The starting design is a nanobody directed at a DUF7574 domain-containing protein, and the modelling finds no convincing way for it to sit on that target. None of these binders has been made or tested, so all structures and outcomes are predictions.

Target sequence: MNELSELETYNWATNQRLRLPGTEDWIEVAKLGDQGGYEWTDFNAYYSPSARRYFWHGDGGCSCNSWSDGLGSADDLQNGGRADLLRAWEEFAKEHTYSIGVTGYLDGVSTIKKFKEPK

Starting nanobody: QVQLQESGGGLVQAGGSLRLSCAASGRTSSLNAMGWFRQAPGKEREFVAAIIVNSGRTYDADSVKGRFAISRDNAKNTVYLQMNSLKPEDTAVYYCAASRGFRRIGLPSSYKYWGQGTQVTVSS

Computed backbone of the complex, before any changes:
């Protein structure tokens, strides 16, 4: 199982940190935006070889130490093909122009396009 | 961007039921969560229920668990709040809200888009 600690959540009912269900084979495609900088916006993208699909989410706001409590499984995330991911990145970047400039947008596009899907 | 329009509020006797609707329009394809909040006079806006758009996973506040159910029409950008066994303490303005994220779904500050609200009044 790839190490993606941001995909782990604490289950207080079982007193365990558990990997988000359905993400066990996920591979990181991109971690874009501020990623916890001064003005934080995060756009994280992944690829599942078994599903042959990309998964992603973008979020912004306060740099709180809380994890996304609205996530219960992989099915909660938006998903699709590479073209769908590129469209989602474009929309996210347009909404966050104050932290993602033209260079940041183009870097994200390059990162997503260069990702090599494992066979 | 995103516009939300609530409907279905009104006056109902204790023990009765109401169903609220929230129609979303505009750039809705990137929404991740939709929810309901309520605000009684002199109180802060409080979480009622939320639904994750893609999966249909739901979250309910303890105060309404078992009595209210949030749902979403897959064919429409419409979210519903079925309210059963209503009590006078459920009297409030109910607001629909939408978010492009998953963080802190029980907090009003996590939602960028809001409806105008619909009044629900439960009489003894």
């Amino acid at each position: 199982m790839n190490e993606l600690s941001e995909l782990e959540t604490y289950n207080w009912a079982t007193n365990q940190r558990l990997r988000l269900p359905g993400t066990e084979d996920w591979i990181e495609v991109a971690k874009l935006g501020d990623q916890g900088g001064y003005e934080w916006t995060d756009f994280n993208a992944y690829y599942s070889p078994s599903a042959r699909r990309y998964f992603w989410h973008g979020d912004g706001g306060c740099s709180c130490n809380s994890w996304s409590d609205g996530l219960g499984s992989a099915d909660d995330l938006q998903n699709g093909g590479r073209a769908d991911l590129l469209r989602a990145w474009e929309e996210f970047a347009k909404e966050h122009t104050y932290s993602i400039g033209v260079t940041g947008y183009l870097d994200g596009v390059s990162t997503i396009k260069k990702f090599k899907e494992p066979k | 961007q995103v516009q939300l329009q609530e409907s279905g509020g009104g006056l109902v006797q204790a023990g009765g039921s109401l169903r609220l609707s929230c129609a979303a329009s505009g750039r809705t394809s990137s929404l991740n969560a939709m929810g309901w909040f309520r605000q009684a006079p002199g109180k802060e806006r409080e979480f009622v229920a939320a639904i994750i758009v893609n999966s249909g996973r739901t979250y309910d506040a303890d105060s309404v668990k078992g009595r209210f159910a949030i749902s979403r029409d897959n064919a429409k950008n419409t979210v519903y709040l079925q309210m059963n066994s209503l009590k006078p303490e459920d009297t409030a303005v109910y607001y629909c809200a939408a978010s492009r994220g998953f963080r802190r779904i029980g907090l009003p500050s996590s939602y960028k888009y809001w409806g105008q609200g619909t009044q629900v009044t439960v009489s003894s």

Residues are numbered sequentially along each chain, not by an antibody scheme. Each variant is built on the best design so far, called the reference.

What does F102M, in the binder's CDR3 loop, do to complex formation? Complex formation is predicted to be disfavoured. Neither design has a reliable pose, so contacts cannot explain why.

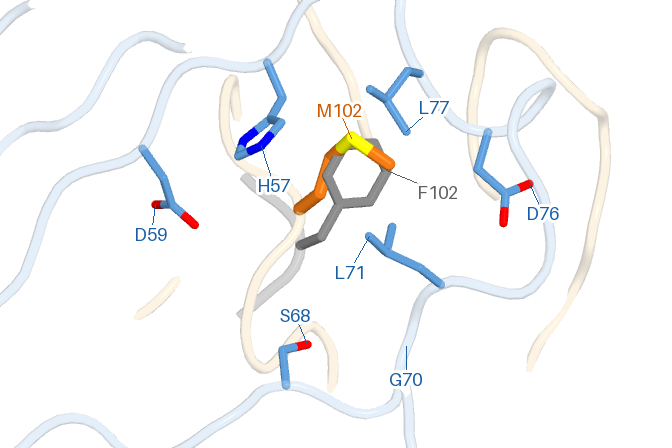
F102M with target H57, L71 and D76, showing the old side chain in gray, the new one in orange and target residues in blue. Dashes in these pictures mark polar contacts in a single prediction; a bond that most other predictions lack is treated as absent in the text.

How does a variant with F102Y and R103G, which add a hydroxyl to CDR3 and remove a positive charge, compare with the reference? It probably underperforms. Its placement is uncertain too, and the effects of the two changes cannot be separated.

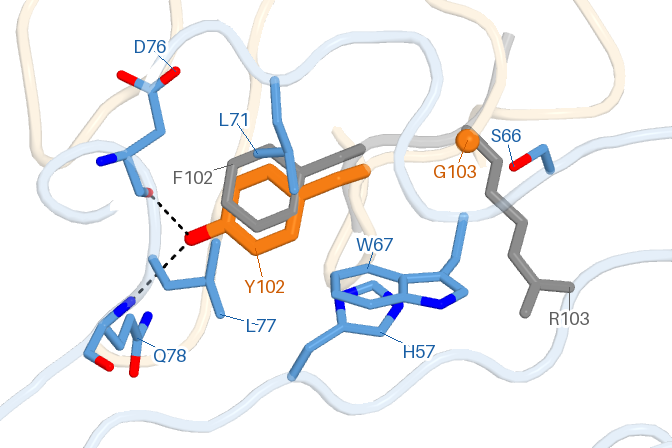
F102Y and R103G with target H57, W67, L71 and D76.

Is binding worse or better with S55R in CDR2 and R104Q in CDR3? Worse, by prediction. The pair shifts a positive charge between loops, but no dependable pose emerges to account for the result.

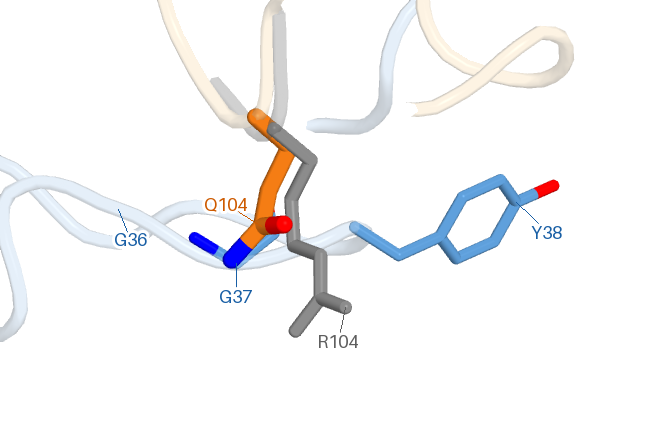
R104Q with target G36, G37 and Y38, the old binder laid onto the new pose.

How would R27S in CDR1, together with the larger ring of F102W, alter engagement with the target? They are predicted to weaken it, again with no trustworthy contacts to interpret. The starting design remains the reference.

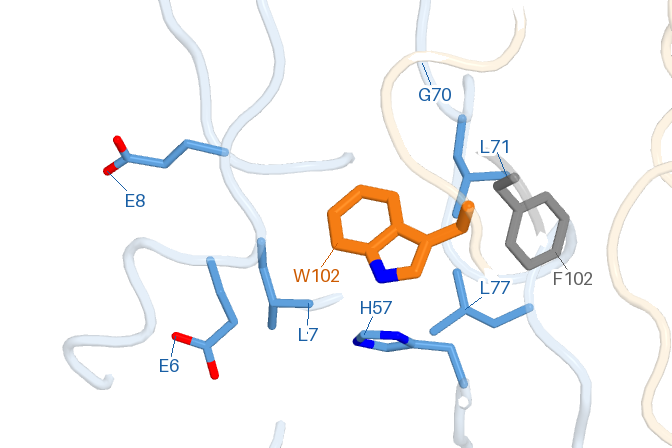
F102W with target E6, H57, G70 and L71.

Would R100T, which puts a short neutral side chain in place of a CDR3 arginine, be worth keeping? Yes, predicted binding improves, and this variant becomes the reference. The binder now takes a defined pose, with T100 just grazing target G58 and E95. Such light contact suggests that the benefit lies in removing an arginine that was hard to accommodate.

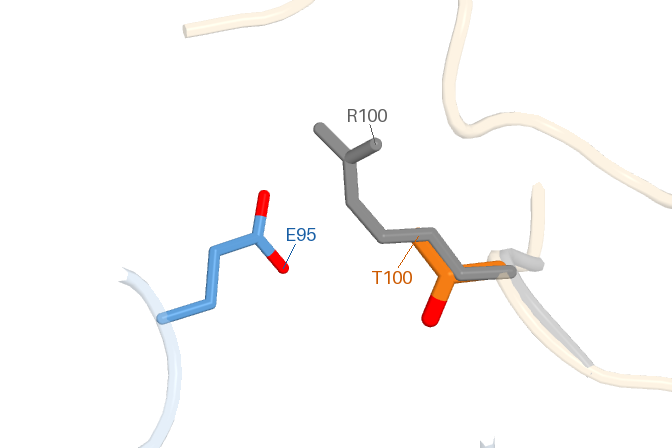
R100T with target E95.

The binder's N54, in CDR2, hydrogen-bonds to the backbone of target L77 and rests against Q78. What happens to complex formation with N54R? It is predicted to be disfavoured, and the pose becomes uncertain again. Arginine is probably too long to reproduce asparagine's close backbone bond, and N54 stays.

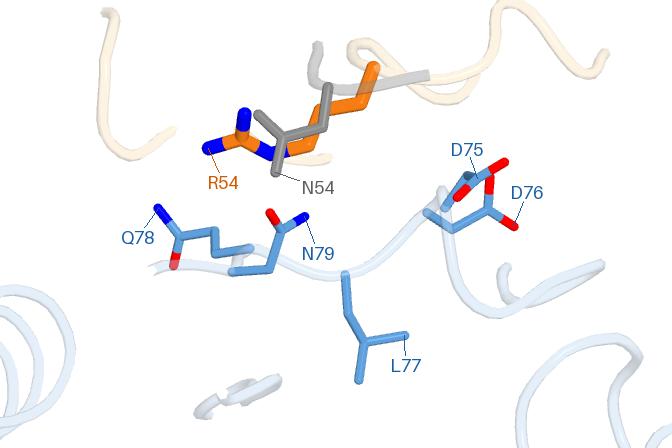
N54R with target D75, D76, L77 and Q78.

In CDR1, S30 brushes target Q78, E91 and E95. In CDR3, F102 packs against target H57, G70, L71 and D76 and shares a backbone hydrogen bond with G70, while the binder's R104 leans on target N65. How do S30I, F102L and R104G together measure up to the reference? They probably outperform it, and all are carried forward.

I30 packs against target E91 and E95. L102 nestles among target H57, L71 and D76, its backbone bonding to H57, and G104 skims target S66 and S68. The binder's R27 gains packing with target E91 and K94, and its L31 backbone bonds to target Q78, although the losses include a salt bridge from binder K112 to target E95. A closer CDR1 fit may help, but no single change can take the credit.

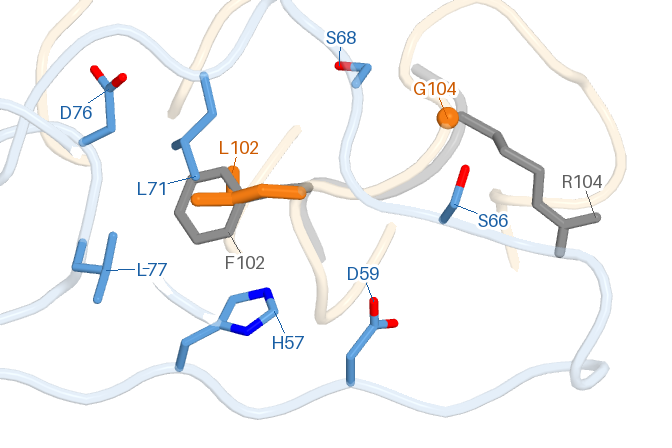
F102L and R104G with target H57, S66, S68, L71 and D76.

S110, in CDR3, makes only glancing contact with target N65. Is binding worse or better with S110Y? Neither: it is predicted to be about the same, and serine stays. The tyrosine scarcely reaches target C62 and N65, and binder Y59 loses its packing with target G70. The position seems too peripheral for the ring to matter.

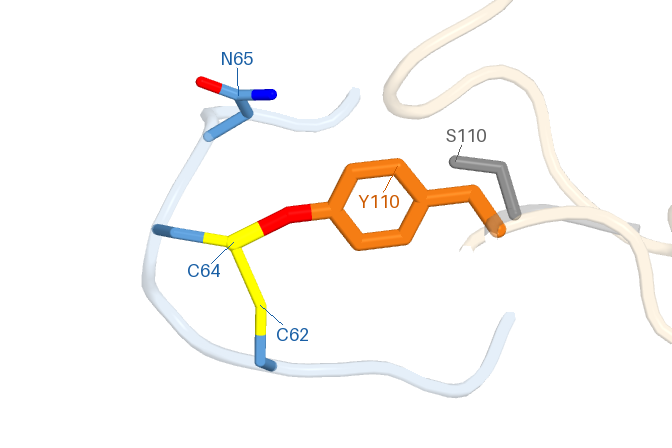
S110Y with target C62, C64 and N65.

The binder's I52, in CDR2, lies against target D76. In CDR3, L102 contacts target H57, L71 and D76, and Y113 packs against and hydrogen-bonds to target E95. How would I52L, L102P and Y113I affect engagement? They are predicted to weaken it greatly, leaving no credible pose, and are dropped. Proline is a plausible culprit because it restricts the backbone and lacks an amide hydrogen, but the other changes also disturb contact residues.

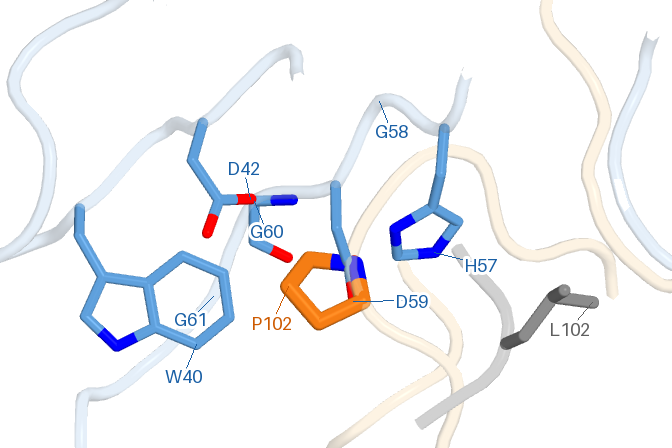
L102P with target H57, G58 and D59, the variant laid onto the earlier design's pose.

V53, in CDR2, has no consistent contact with the target. Is V53L worth adopting? Yes, computed binding improves, making this the reference. The leucine also stays off the target, while binder R103 shifts its packing from target S66 and W67 to H57. The effect may be indirect, through loop shape, but the contacts do not establish a cause.

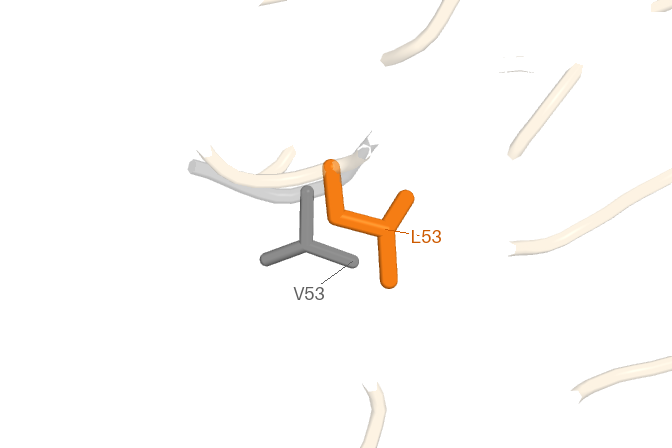
V53L, with no target residue close enough to be drawn.

Neither G106 nor L107, in CDR3, touches the target steadily. What do G106Y and L107A do to complex formation? They are predicted to leave it essentially unaffected and are not kept. Y106 grazes target D69, A107 stays clear, and binder R103 returns from target H57 to S66 and W67. Both changed positions appear to lie outside the main interface.

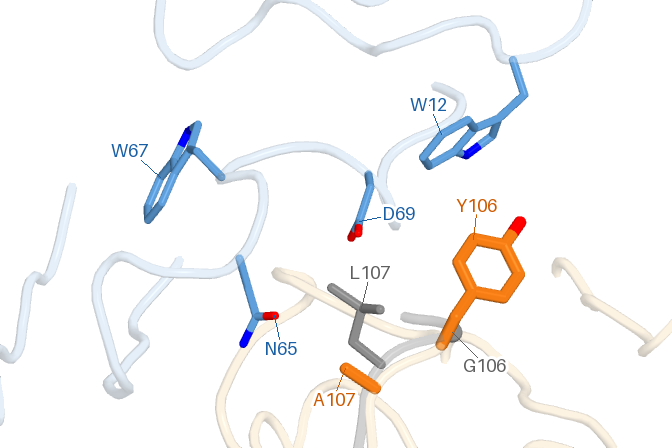
G106Y and L107A with target W12, N65, W67 and D69.

In CDR3, G101 forms a backbone-to-backbone hydrogen bond with target G58, and G104 lightly touches target W67, S68 and D69. How does a variant with G101T and G104H fare against the reference? It probably falls short, so both glycines stay. T101 bonds to target D59 in place of G58, and H104 finds no steady partner. Neighbouring binder residues gain contacts, but its Q1 and R27 lose some around target E95. The loop may need glycine's small size or flexibility at one or both positions.

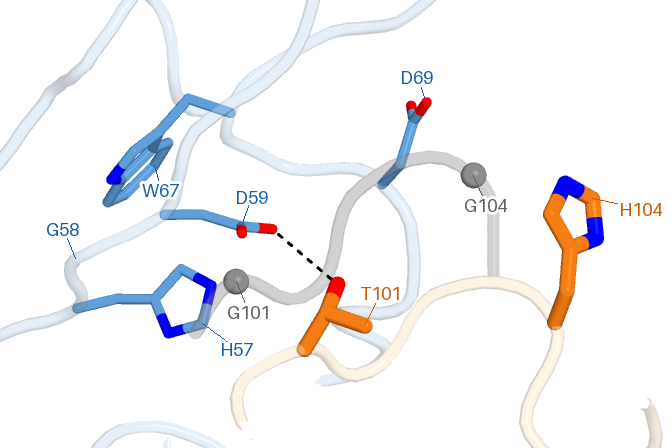
G101T and G104H with target G58, D59, W67 and D69.

S109, in CDR3, only just reaches target C64 and N65. Does S109A make binding worse or better? Neither, by prediction, and the reference stands. The alanine makes no steady contact. Elsewhere, binder R103 gains a hydrogen bond to the backbone of target N65 as binder R57 loses one to target S73. The serine hydroxyl seems dispensable.

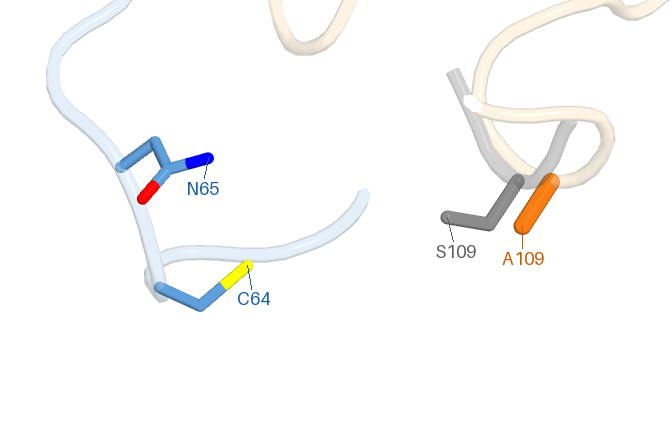
S109A with target C64 and N65.

The binder's R57, in CDR2, forms a salt bridge with target D76, hydrogen-bonds to S73 and packs against G72. In CDR3, G101 bonds to target G58, while I105 has no lasting contact. What would R57W, G101K and I105V do to engagement? It is predicted to weaken sharply, with no reliable pose left, and the variant is set aside. Tryptophan cannot replace the salt bridge, and lysine may crowd the backbone pairing, though the blame cannot be apportioned.

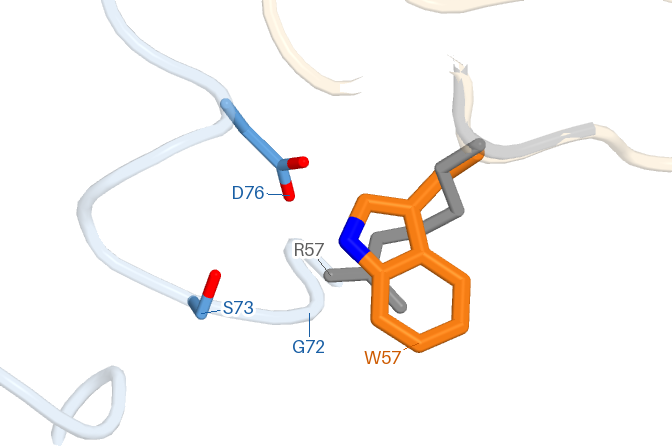
R57W with target G72, S73 and D76, the variant laid onto the earlier design's pose.

R27, in CDR1, lies along target E91, K94 and E95, forming salt bridges with the glutamates but sitting near the lysine's like charge. Would R27S alone be worth keeping? No, predicted binding declines. Serine makes no steady contact, and binder R103 trades target H57 for W67. Arginine's attraction to the glutamates and its packing probably outweigh any repulsion from the lysine.

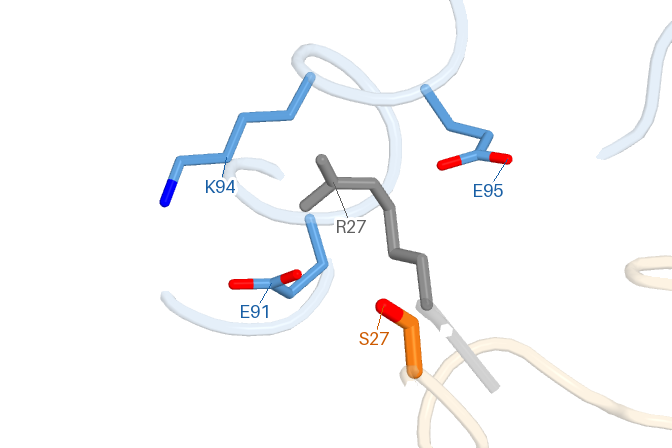
R27S with target E91, K94 and E95.

In CDR3, S99 brushes target D59, and Y113 packs against and hydrogen-bonds to target E95. How does complex formation respond to S99R with Y113H? It is predicted to be favoured, and both changes are kept. R99 forms a salt bridge with target D59, to which the backbones of binder L102 and R103 now also bond. H113 merely grazes target E95, and binder Q1 and R27 lose some contact there. The new network around D59 plausibly outweighs those losses, although neither change is tried alone.

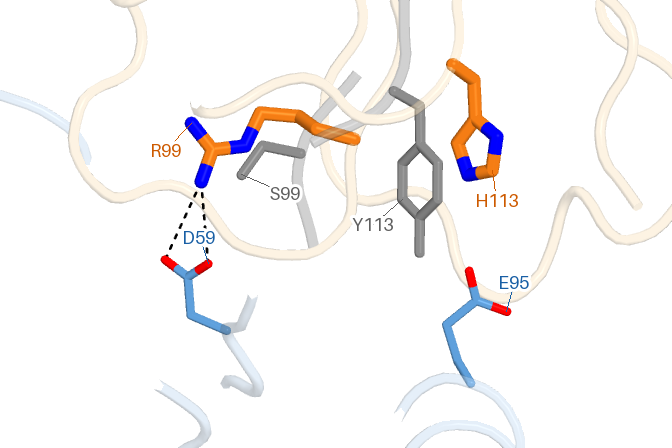
S99R and Y113H with target D59 and E95.

This last variant is the best overall, carrying S30I, V53L, S99R, R100T, F102L, R104G and Y113H. It is predicted to bind far better than the start, with moderate confidence in its modelled interface.

Final nanobody: QVQLQESGGGLVQAGGSLRLSCAASGRTSILNAMGWFRQAPGKEREFVAAIILNSGRTYDADSVKGRFAISRDNAKNTVYLQMNSLKPEDTAVYYCAARTGLRGIGLPSSYKHWGQGTQVTVSS

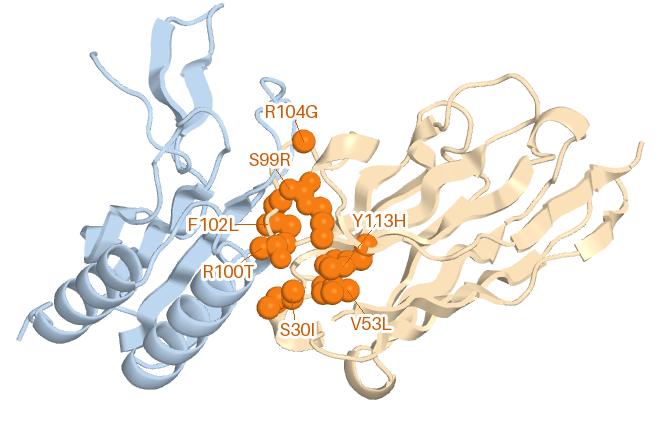
The whole final complex, with the target in pale blue, the binder in pale orange and side chains that differ from the start as orange spheres.

The predictions favour a binder that meets this acidic surface with well-placed positive charges. Binder R27 pairs with target E91 and E95, R57 with target D76, R99 with target D59, R103 with target E6 and D42, and K112 with target E95. Short polar side chains suit CDR2, where N54 bonds to the backbone of target D75 and L77, and S55 to target D76. Aliphatic side chains supply packing: I30 against target E91 and E95, I52 against target D76, and L102 against target H57 and L71. Small residues appear to let CDR3 approach closely, with T100 on target F92 and G101 paired with the backbone of target G58.

Positive charge does not help everywhere, since the predictions disfavour arginine at binder positions 54 and 100. They also argue against shortening binder R27 to serine. On the less certain evidence of combined changes, they favour keeping binder R57, leaving position 101 as glycine and avoiding proline at 102.